Q: The target is a DUF403 domain-containing protein from Micrococcales, possibly just one domain of it. Its sequence is: MLSRIAESLFWIGRYVERADGTARILDVHLERLNHLPLEEQRSVARELLAVMGARPQSEEFGLPELLHALAYDKTSATSIAGSLGAARENARRARETVSSSLWESLNTTYYGLNQHRKDVVGTYRFCNWSWNAPQWSGASRTPR

The starting binder is this nanobody: EVQLVESGGGLVQAGGSLRLSCVASGIDEDFNVLAWYRQPPGNERDWVATIIGQQTADADSVKGRFTVSRDNAKNTLYLQMNSLEPEDTATYYCWDFGNGIWGQGTLVTVSS

Backbone model:
Amino acid sequence: MLSRIAESLFWIGRYVERADGTARILDVHLERLNHLPLEEQRSVARELLAVMGARPQSEEFGLPELLHALAYDKTSATSIAGSLGAARENARRARETVSSSLWESLNTTYYGLNQHRKDVVGTYRFCNWSWNAPQWSGASRTPR
Amino acid sequence: EVQLVESGGGLVQAGGSLRLSCVASGIDEDFNVLAWYRQPPGNERDWVATIIGQQTADADSVKGRFTVSRDNAKNTLYLQMNSLEPEDTATYYCWDFGNGIWGQGTLVTVSS
């Protein structure tokens, strides 16, 4: 029982940290990208994808495809949506043992990816919440 | 297999209006983060408008003239284009950020 609780919180924390890390990387690069010509935007998008360990699926890979791959692809373990989905699924499977506030925070963050109005660049900023396992009281460097 | 099919393009006089549709098939539940792009003849594909959930954003060049919307029951994305100008002549594409796919495009020609 206790080892399952600790394991669940560990994996929830890992997935939230991955999502936050990806969001911070996008935040740094997407702000710069808004000031570049379209062809340079494509070049930077391809380089960033390569740094993240993936390959473009077409010669026309650009900013829309980068945002799909790093932010919105729910099937990818490395995208923001996929990482938050994995964290949420771990919390759901341990629902009887994780706090209601943690569950509600994960739910709100996960669904907020699809709800926040931003230009193409801005949706990742909702991921500024971070989880610091193994906090049982829910106390962390963020309010929730 | 997920597919996006645009329609509603055609020839219209400057100052006129058109409504474009993008119908999705093979999609399960992720038709929530969507955009319109356009490619003028001989130019690069350029962003027009995005809808995320109930919120929208649009390019400065179309602000106040174009409105993006969505009908979830029909898995359809719309672009209402008003006060069309010759510079709006382009092939218009829909893009689904969640599924990572483009439509085939629909041509809009605005005559002066």
């Amino acid at each position: 029982m206790l080892s399952r609780i600790a394991e669940s919180l560990f994996w929830i924390g890992r997935y939230v940290e991955r999502a936050d890390g990806t969001a911070r990387i996008l935040d740094v690069h997407l702000e710069r990208l808004n000031h570049l010509p379209l062809e340079e935007q494509r070049s930077v998008a391809r380089e960033l994808l390569a740094v993240m360990g993936a390959r473009p699926q077409s010669e026309e890979f650009g900013l829309p495809e980068l945002l799909h791959a790093l932010a919105y692809d729910k099937t990818s373990a490395t995208s923001i949506a996929g990482s938050l989905g994995a964290a949420r699924e771990n919390a759901r499977r341990a629902r009887e043992t994780v706090s209601s506030s943690l569950w509600e925070s994960l739910n709100t963050t996960y669904y907020g990816l699809n709800q926040h109005r931003k230009d193409v660049v801005g949706t990742y900023r909702f991921c500024n919440w971070s989880w610091n396992a193994p906090q049982w009281s829910g106390a962390s460097r963020t309010p929730r | 297999e997920v597919q996006l099919v645009e329609s509603g393009g055609g020839l219209v006089q400057a100052g006129g209006s058109l409504r474009l549709s993008c119908v999705a098939s093979g999609i399960d539940e992720d038709f929530n983060v969507l955009a319109w792009y356009r490619q003028p003849p001989g130019n690069e594909r350029d962003w027009v408008a995005t809808i995320i959930g109930q919120q929208t954003a649009d390019a400065d060049s179309v602000k106040g003239r174009f409105t993006v919307s969505r009908d979830n029951a029909k898995n359809t994305l719309y672009l209402q284009m008003n006060s069309l100008e010759p510079e709006d002549t382009a092939t218009y594409y829909c893009w689904d950020f969640g599924n990572g796919i483009w439509g085939q495009g629909t041509l809009v020609t605005v005559s002066s």

Where do they meet?

A: At a mostly helical site that includes target Pro64 to Tyr72 and Tyr110 to Asn114, along with loop residues such as Lys74. Every structure and outcome here is a prediction, with no measurement behind it. Numbering is sequential along each chain, not by an antibody scheme.

Q: Each round mutates the best design so far, the template. What does binder glycine 98 to histidine do?

A: Gly98, in CDR3, hydrogen-bonds through its backbone to target His68. The mutation is predicted to be strongly deleterious. The binder can no longer be placed reliably, so crowding by the ring is only a guess.

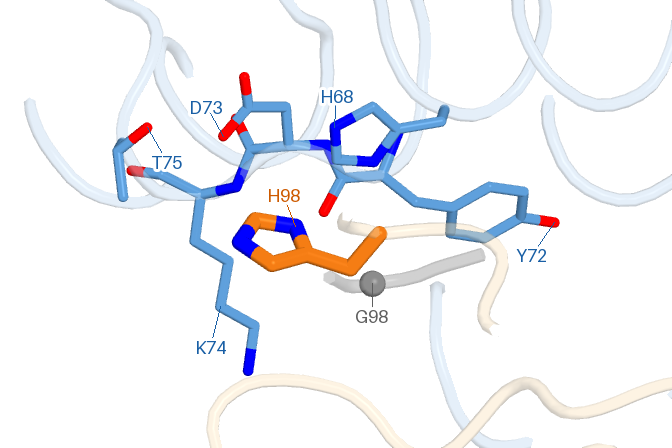
Glycine 98 to histidine, overlaid on the template's pose near target His68 and Tyr72, with the old residue gray, the new orange and the target's blue. These views use one predicted model apiece and draw its polar contacts as dashes; the description keeps to bonds found in a majority of the models.

Q: And glutamine 55 to lysine, in CDR2?

A: Gln55 rests against target His116 and Arg117. This one is predicted to be neutral, so the template stays. Lysine only grazes those residues, which suggests that the packing contributes little.

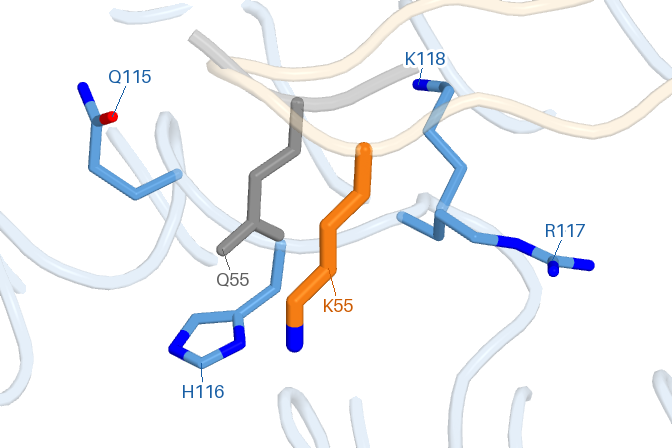
Glutamine 55 to lysine, beside target His116 and Arg117.

Q: What about asparagine 99 to aspartate, in CDR3?

A: Asn99 just brushes target His68. The prediction is neutral, and the mutation is not kept. Aspartate is equally peripheral, although the pose shifts, bringing binder Asp28 against target Lys74 and binder Phe31 against target Tyr110.

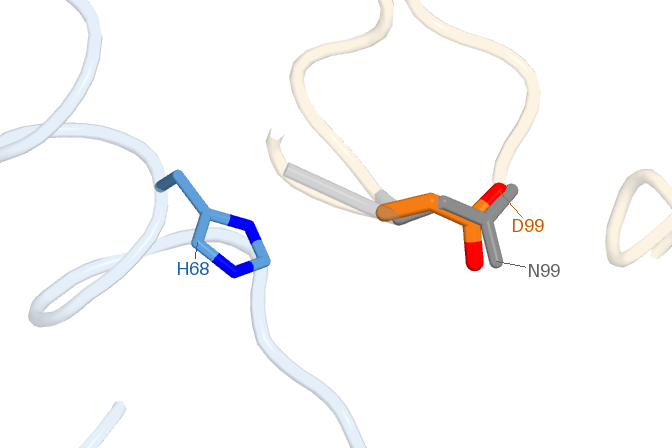
Asparagine 99 to aspartate, near target His68.

Q: And asparagine 99 to glutamine?

A: Starting from the same faint contact with target His68, this is predicted to be beneficial and becomes the template. Glutamine hardly reaches His68 either, but the binder shifts: its Asp28 gains a salt bridge to target Lys74, and its Asp30 packs against and hydrogen-bonds to target Tyr110. The benefit may lie there, though the contacts don't explain why glutamine brings it about.

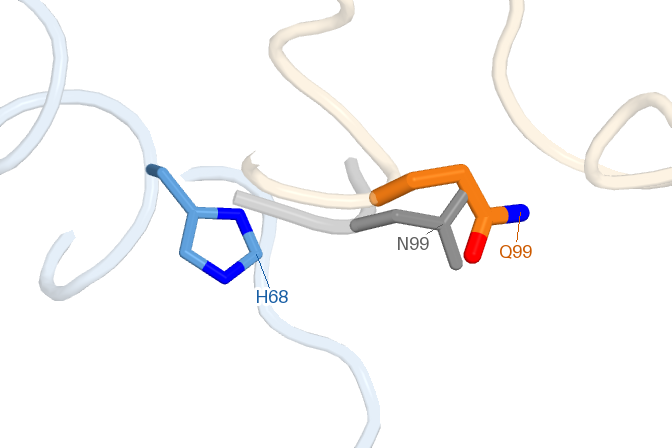
Asparagine 99 to glutamine, near target His68.

Q: What happens with aspartate 30 to threonine, in CDR1?

A: Asp30 lies against target Lys74, Tyr110 and Tyr111, with a salt bridge to the lysine, hydrogen bonds to the tyrosines and a backbone hydrogen bond to target Asn114. Threonine is predicted to be deleterious. It holds no lasting contact, binder Asp28 loses its salt bridge, and binder Phe31 leaves target Tyr72 and Lys74. The carboxylate probably anchors this stretch of loop.

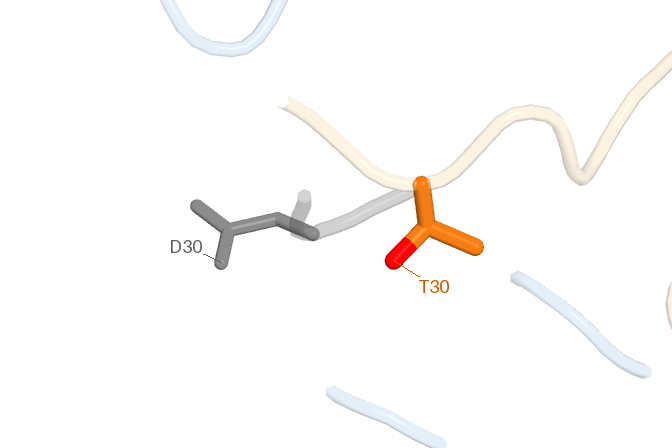
Aspartate 30 to threonine, with the template overlaid on the new pose and no target residue close enough to draw.

Q: How does tryptophan 95 to proline fare?

A: Trp95, in CDR3, covers target Pro64, Glu65 and His68. Its replacement is predicted to be severely deleterious, and no dependable pose emerges. Proline removes a broad aromatic surface and may also distort the backbone at the base of the loop.

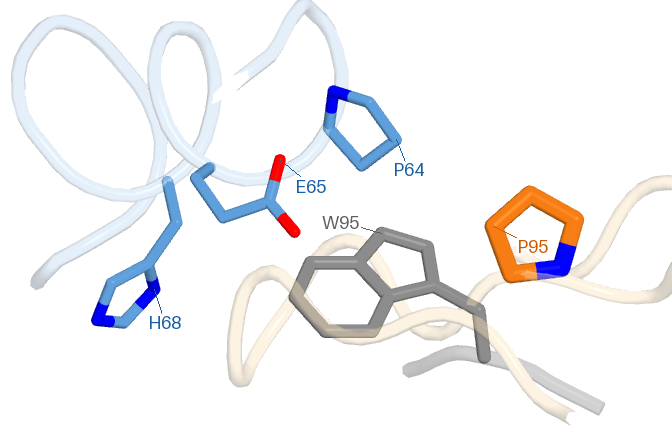
Tryptophan 95 to proline, with target Pro64, Glu65 and His68.

Q: What of glycine 98 to aspartate?

A: Glycine offers its backbone hydrogen bond to target His68. Aspartate here is predicted to be strongly deleterious. It keeps that bond and adds a salt bridge to target Arg117, but the pose moves, and binder Asp28 and Asp30 lose their bridges to target Lys74. The new charge pair seems to come at the expense of more useful ones.

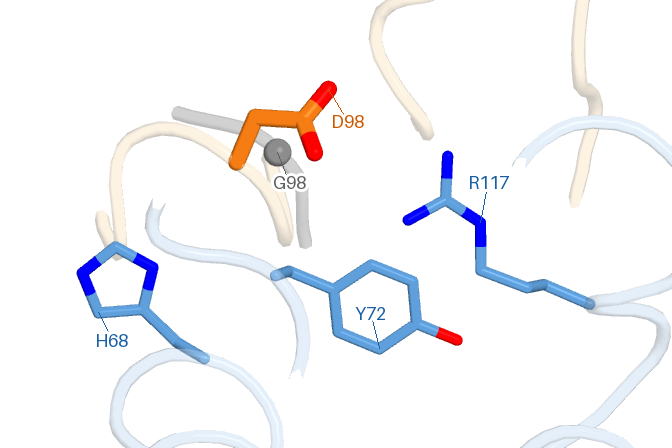
Glycine 98 to aspartate, with target His68, Tyr72 and Arg117.

Q: And next door, phenylalanine 97 to isoleucine?

A: Phe97 sits against target Pro64, Leu67 and Tyr72, its backbone bonded to His68. The predicted effect is strongly deleterious. Isoleucine retains that bond and touches Pro64, Leu67 and His68, but misses Tyr72, and the binder adopts a different pose. A shorter, branched chain apparently cannot span this patch as the ring does.

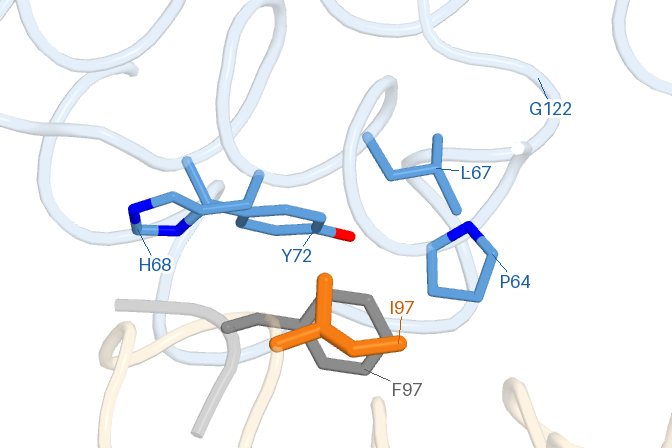
Phenylalanine 97 to isoleucine, among target Pro64, Leu67, His68 and Tyr72.

Q: What of glycine 98 to alanine?

A: Again the existing contact is the backbone bond to target His68. Alanine is predicted to be beneficial, and joins Gln99 in the template. The bond persists, binder Gln55 settles against target His116, and binder Glu44 approaches the like-charged target Glu39. These contacts don't clearly explain the gain. Perhaps a methyl group steadies the loop where the larger histidine and charged aspartate disturb the fit.

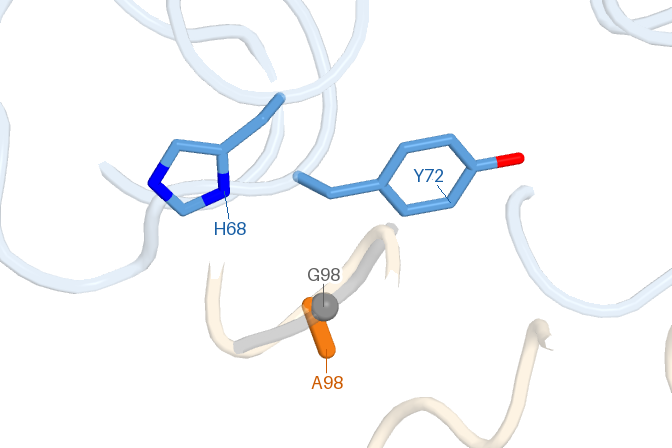
Glycine 98 to alanine, beside target His68 and Tyr72.

Q: What does phenylalanine 31 to aspartate do in CDR1?

A: Phe31 nestles among target Tyr72, Lys74, Ala81, Tyr110 and Leu113. This mutation is predicted to be highly deleterious. Aspartate finds no stable partner, the pose shifts, and binder Asp28 and Asp30 lose their salt bridges to Lys74. A small charged group is probably a poor match for this largely hydrophobic pocket.

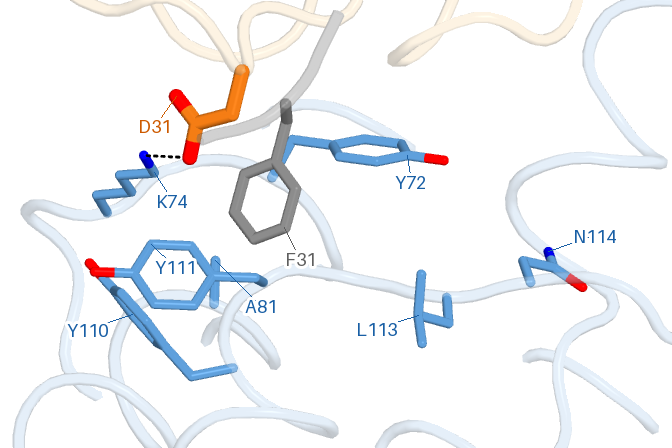
Phenylalanine 31 to aspartate, with target Tyr72, Lys74, Ala81, Tyr110 and Leu113.

Q: And isoleucine 52 to asparagine, in CDR2?

A: Ile52 leans on target Asn114 and Gln115. Asparagine is predicted to be strongly deleterious. It touches only Asn114, and as the binder shifts, its Asp28 loses the salt bridge and its Asp30 leaves target Tyr111. Isoleucine's nonpolar bulk may help hold CDR1 in position.

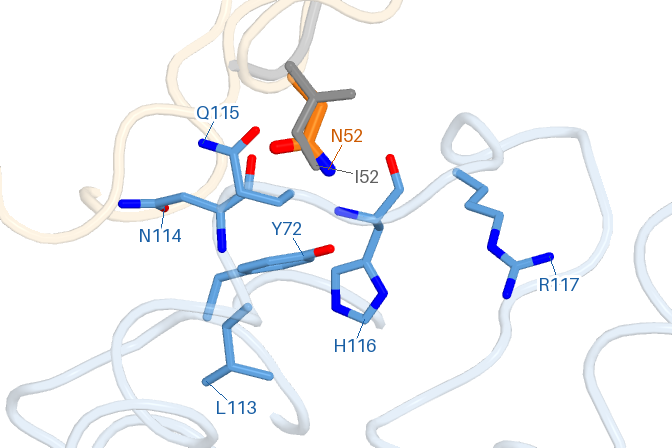
Isoleucine 52 to asparagine, near target Asn114 and Gln115.

Q: How about aspartate 28 to glutamate?

A: Asp28, in CDR1, touches target Lys74 and forms a salt bridge with it. Although the charge is unchanged, the mutation is predicted to be strongly deleterious. Glutamate makes no persistent contact. Binder Gln55 gains contacts with target Arg117, but binder Asp30 loses its packing against target Lys74 and its hold on Tyr110. Side-chain length seems to matter here.

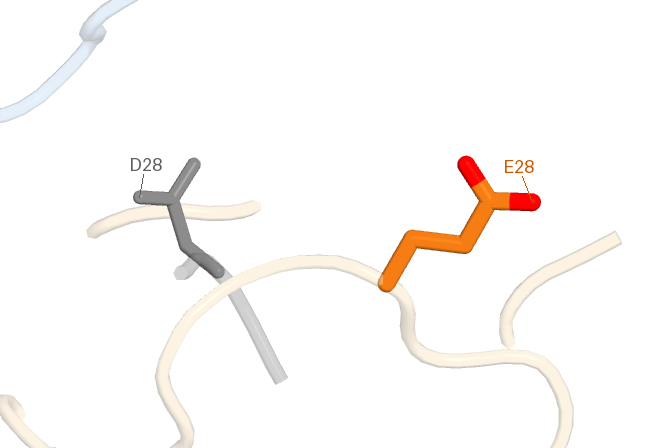
Aspartate 28 to glutamate, with the template overlaid on the new pose and no target residue within drawing range.

Q: What comes of isoleucine 52 to aspartate?

A: The template's isoleucine contacts target Asn114 and Gln115. The prediction for this round is severely deleterious. Aspartate keeps Asn114 and pairs with target Arg117, while the pose shifts and binder Asp30 loses its bonds to target Lys74 and Tyr110. As with asparagine, a polar group seems unable to replace the packing.

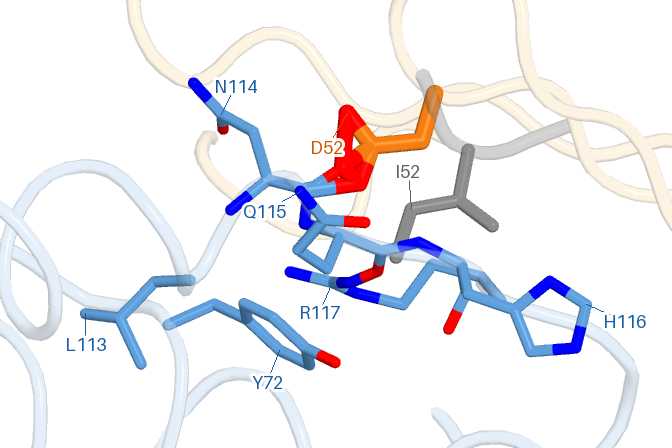
Isoleucine 52 to aspartate, near target Asn114, Gln115 and Arg117.

Q: And aspartate 30 to glycine?

A: Asp30 links target Lys74, Tyr110, Tyr111 and Asn114. Removing its side chain is predicted to be deleterious. Glycine has no steady contact, and binder Asp28 and Phe31 lose contacts as they do with threonine. Binder Glu29 now pairs with target Lys74 and binder Gln55 meets target Lys118, apparently without making up for the missing carboxylate.

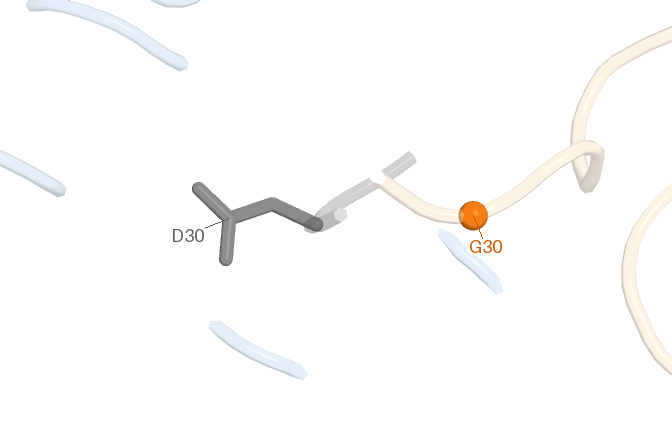
Aspartate 30 to glycine, with the template overlaid on the new pose and no target residue near enough to show.

Q: What about aspartate 28 to threonine?

A: Asp28 is paired with target Lys74. Threonine is predicted to be deleterious, and stays largely clear of the target. Binder Asp30 and Gly53 gain hydrogen bonds to target Asn114, but Asp30 loses contacts with target Lys74 and Tyr110. Taken with glutamate, this suggests that the position needs both negative charge and a short reach.

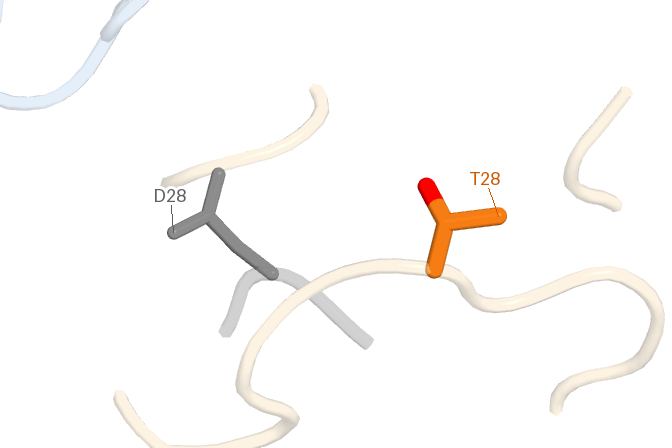
Aspartate 28 to threonine, with the template overlaid on the new pose and no target residue close enough to appear.

Q: Which design is best overall?

A: The one carrying asparagine 99 to glutamine and glycine 98 to alanine. Together they are predicted to be strongly beneficial relative to the start, and the interface is modelled with confidence. Its sequence is: EVQLVESGGGLVQAGGSLRLSCVASGIDEDFNVLAWYRQPPGNERDWVATIIGQQTADADSVKGRFTVSRDNAKNTLYLQMNSLEPEDTATYYCWDFAQGIWGQGTLVTVSS

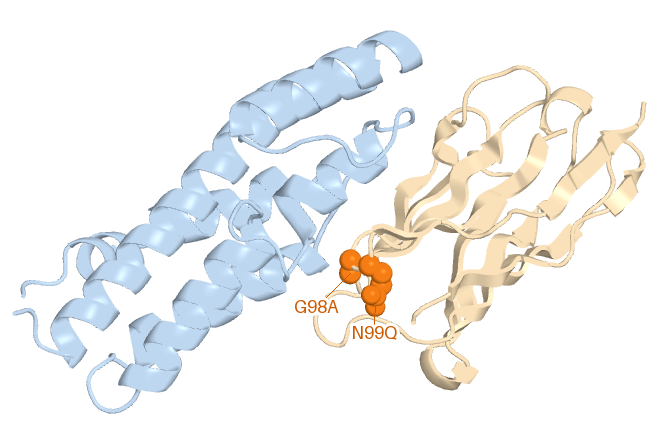
The whole final complex, with the target pale blue, the binder pale orange, and binder Ala98 and Gln99 as orange spheres.

Q: So what does this target want from a binder?

A: The predictions favor aromatic residues at binder positions 95 and 97, over the target helix carrying Pro64 and His68, with CDR3 backbone hydrogen bonds to His68. Among the residues tried, alanine is preferred at 98 and glutamine at 99, probably for indirect reasons. Framework Tyr37 and Trp102 touch the same helix but are untested.

In CDR1, they favor aspartates at 28 and 30 around target Lys74, with Asp30 also reaching target Tyr110 and Tyr111, and phenylalanine at 31 in the neighboring pocket. In CDR2, nonpolar isoleucine suits 52, while 55 tolerates lysine.

They argue against histidine or aspartate at 98, small polar replacements at 31 or 52, losing the CDR3 rings, and lengthening Asp28 or removing either aspartate's charge. A new salt bridge to target Arg117 also looks a poor trade when it costs the contacts around Lys74.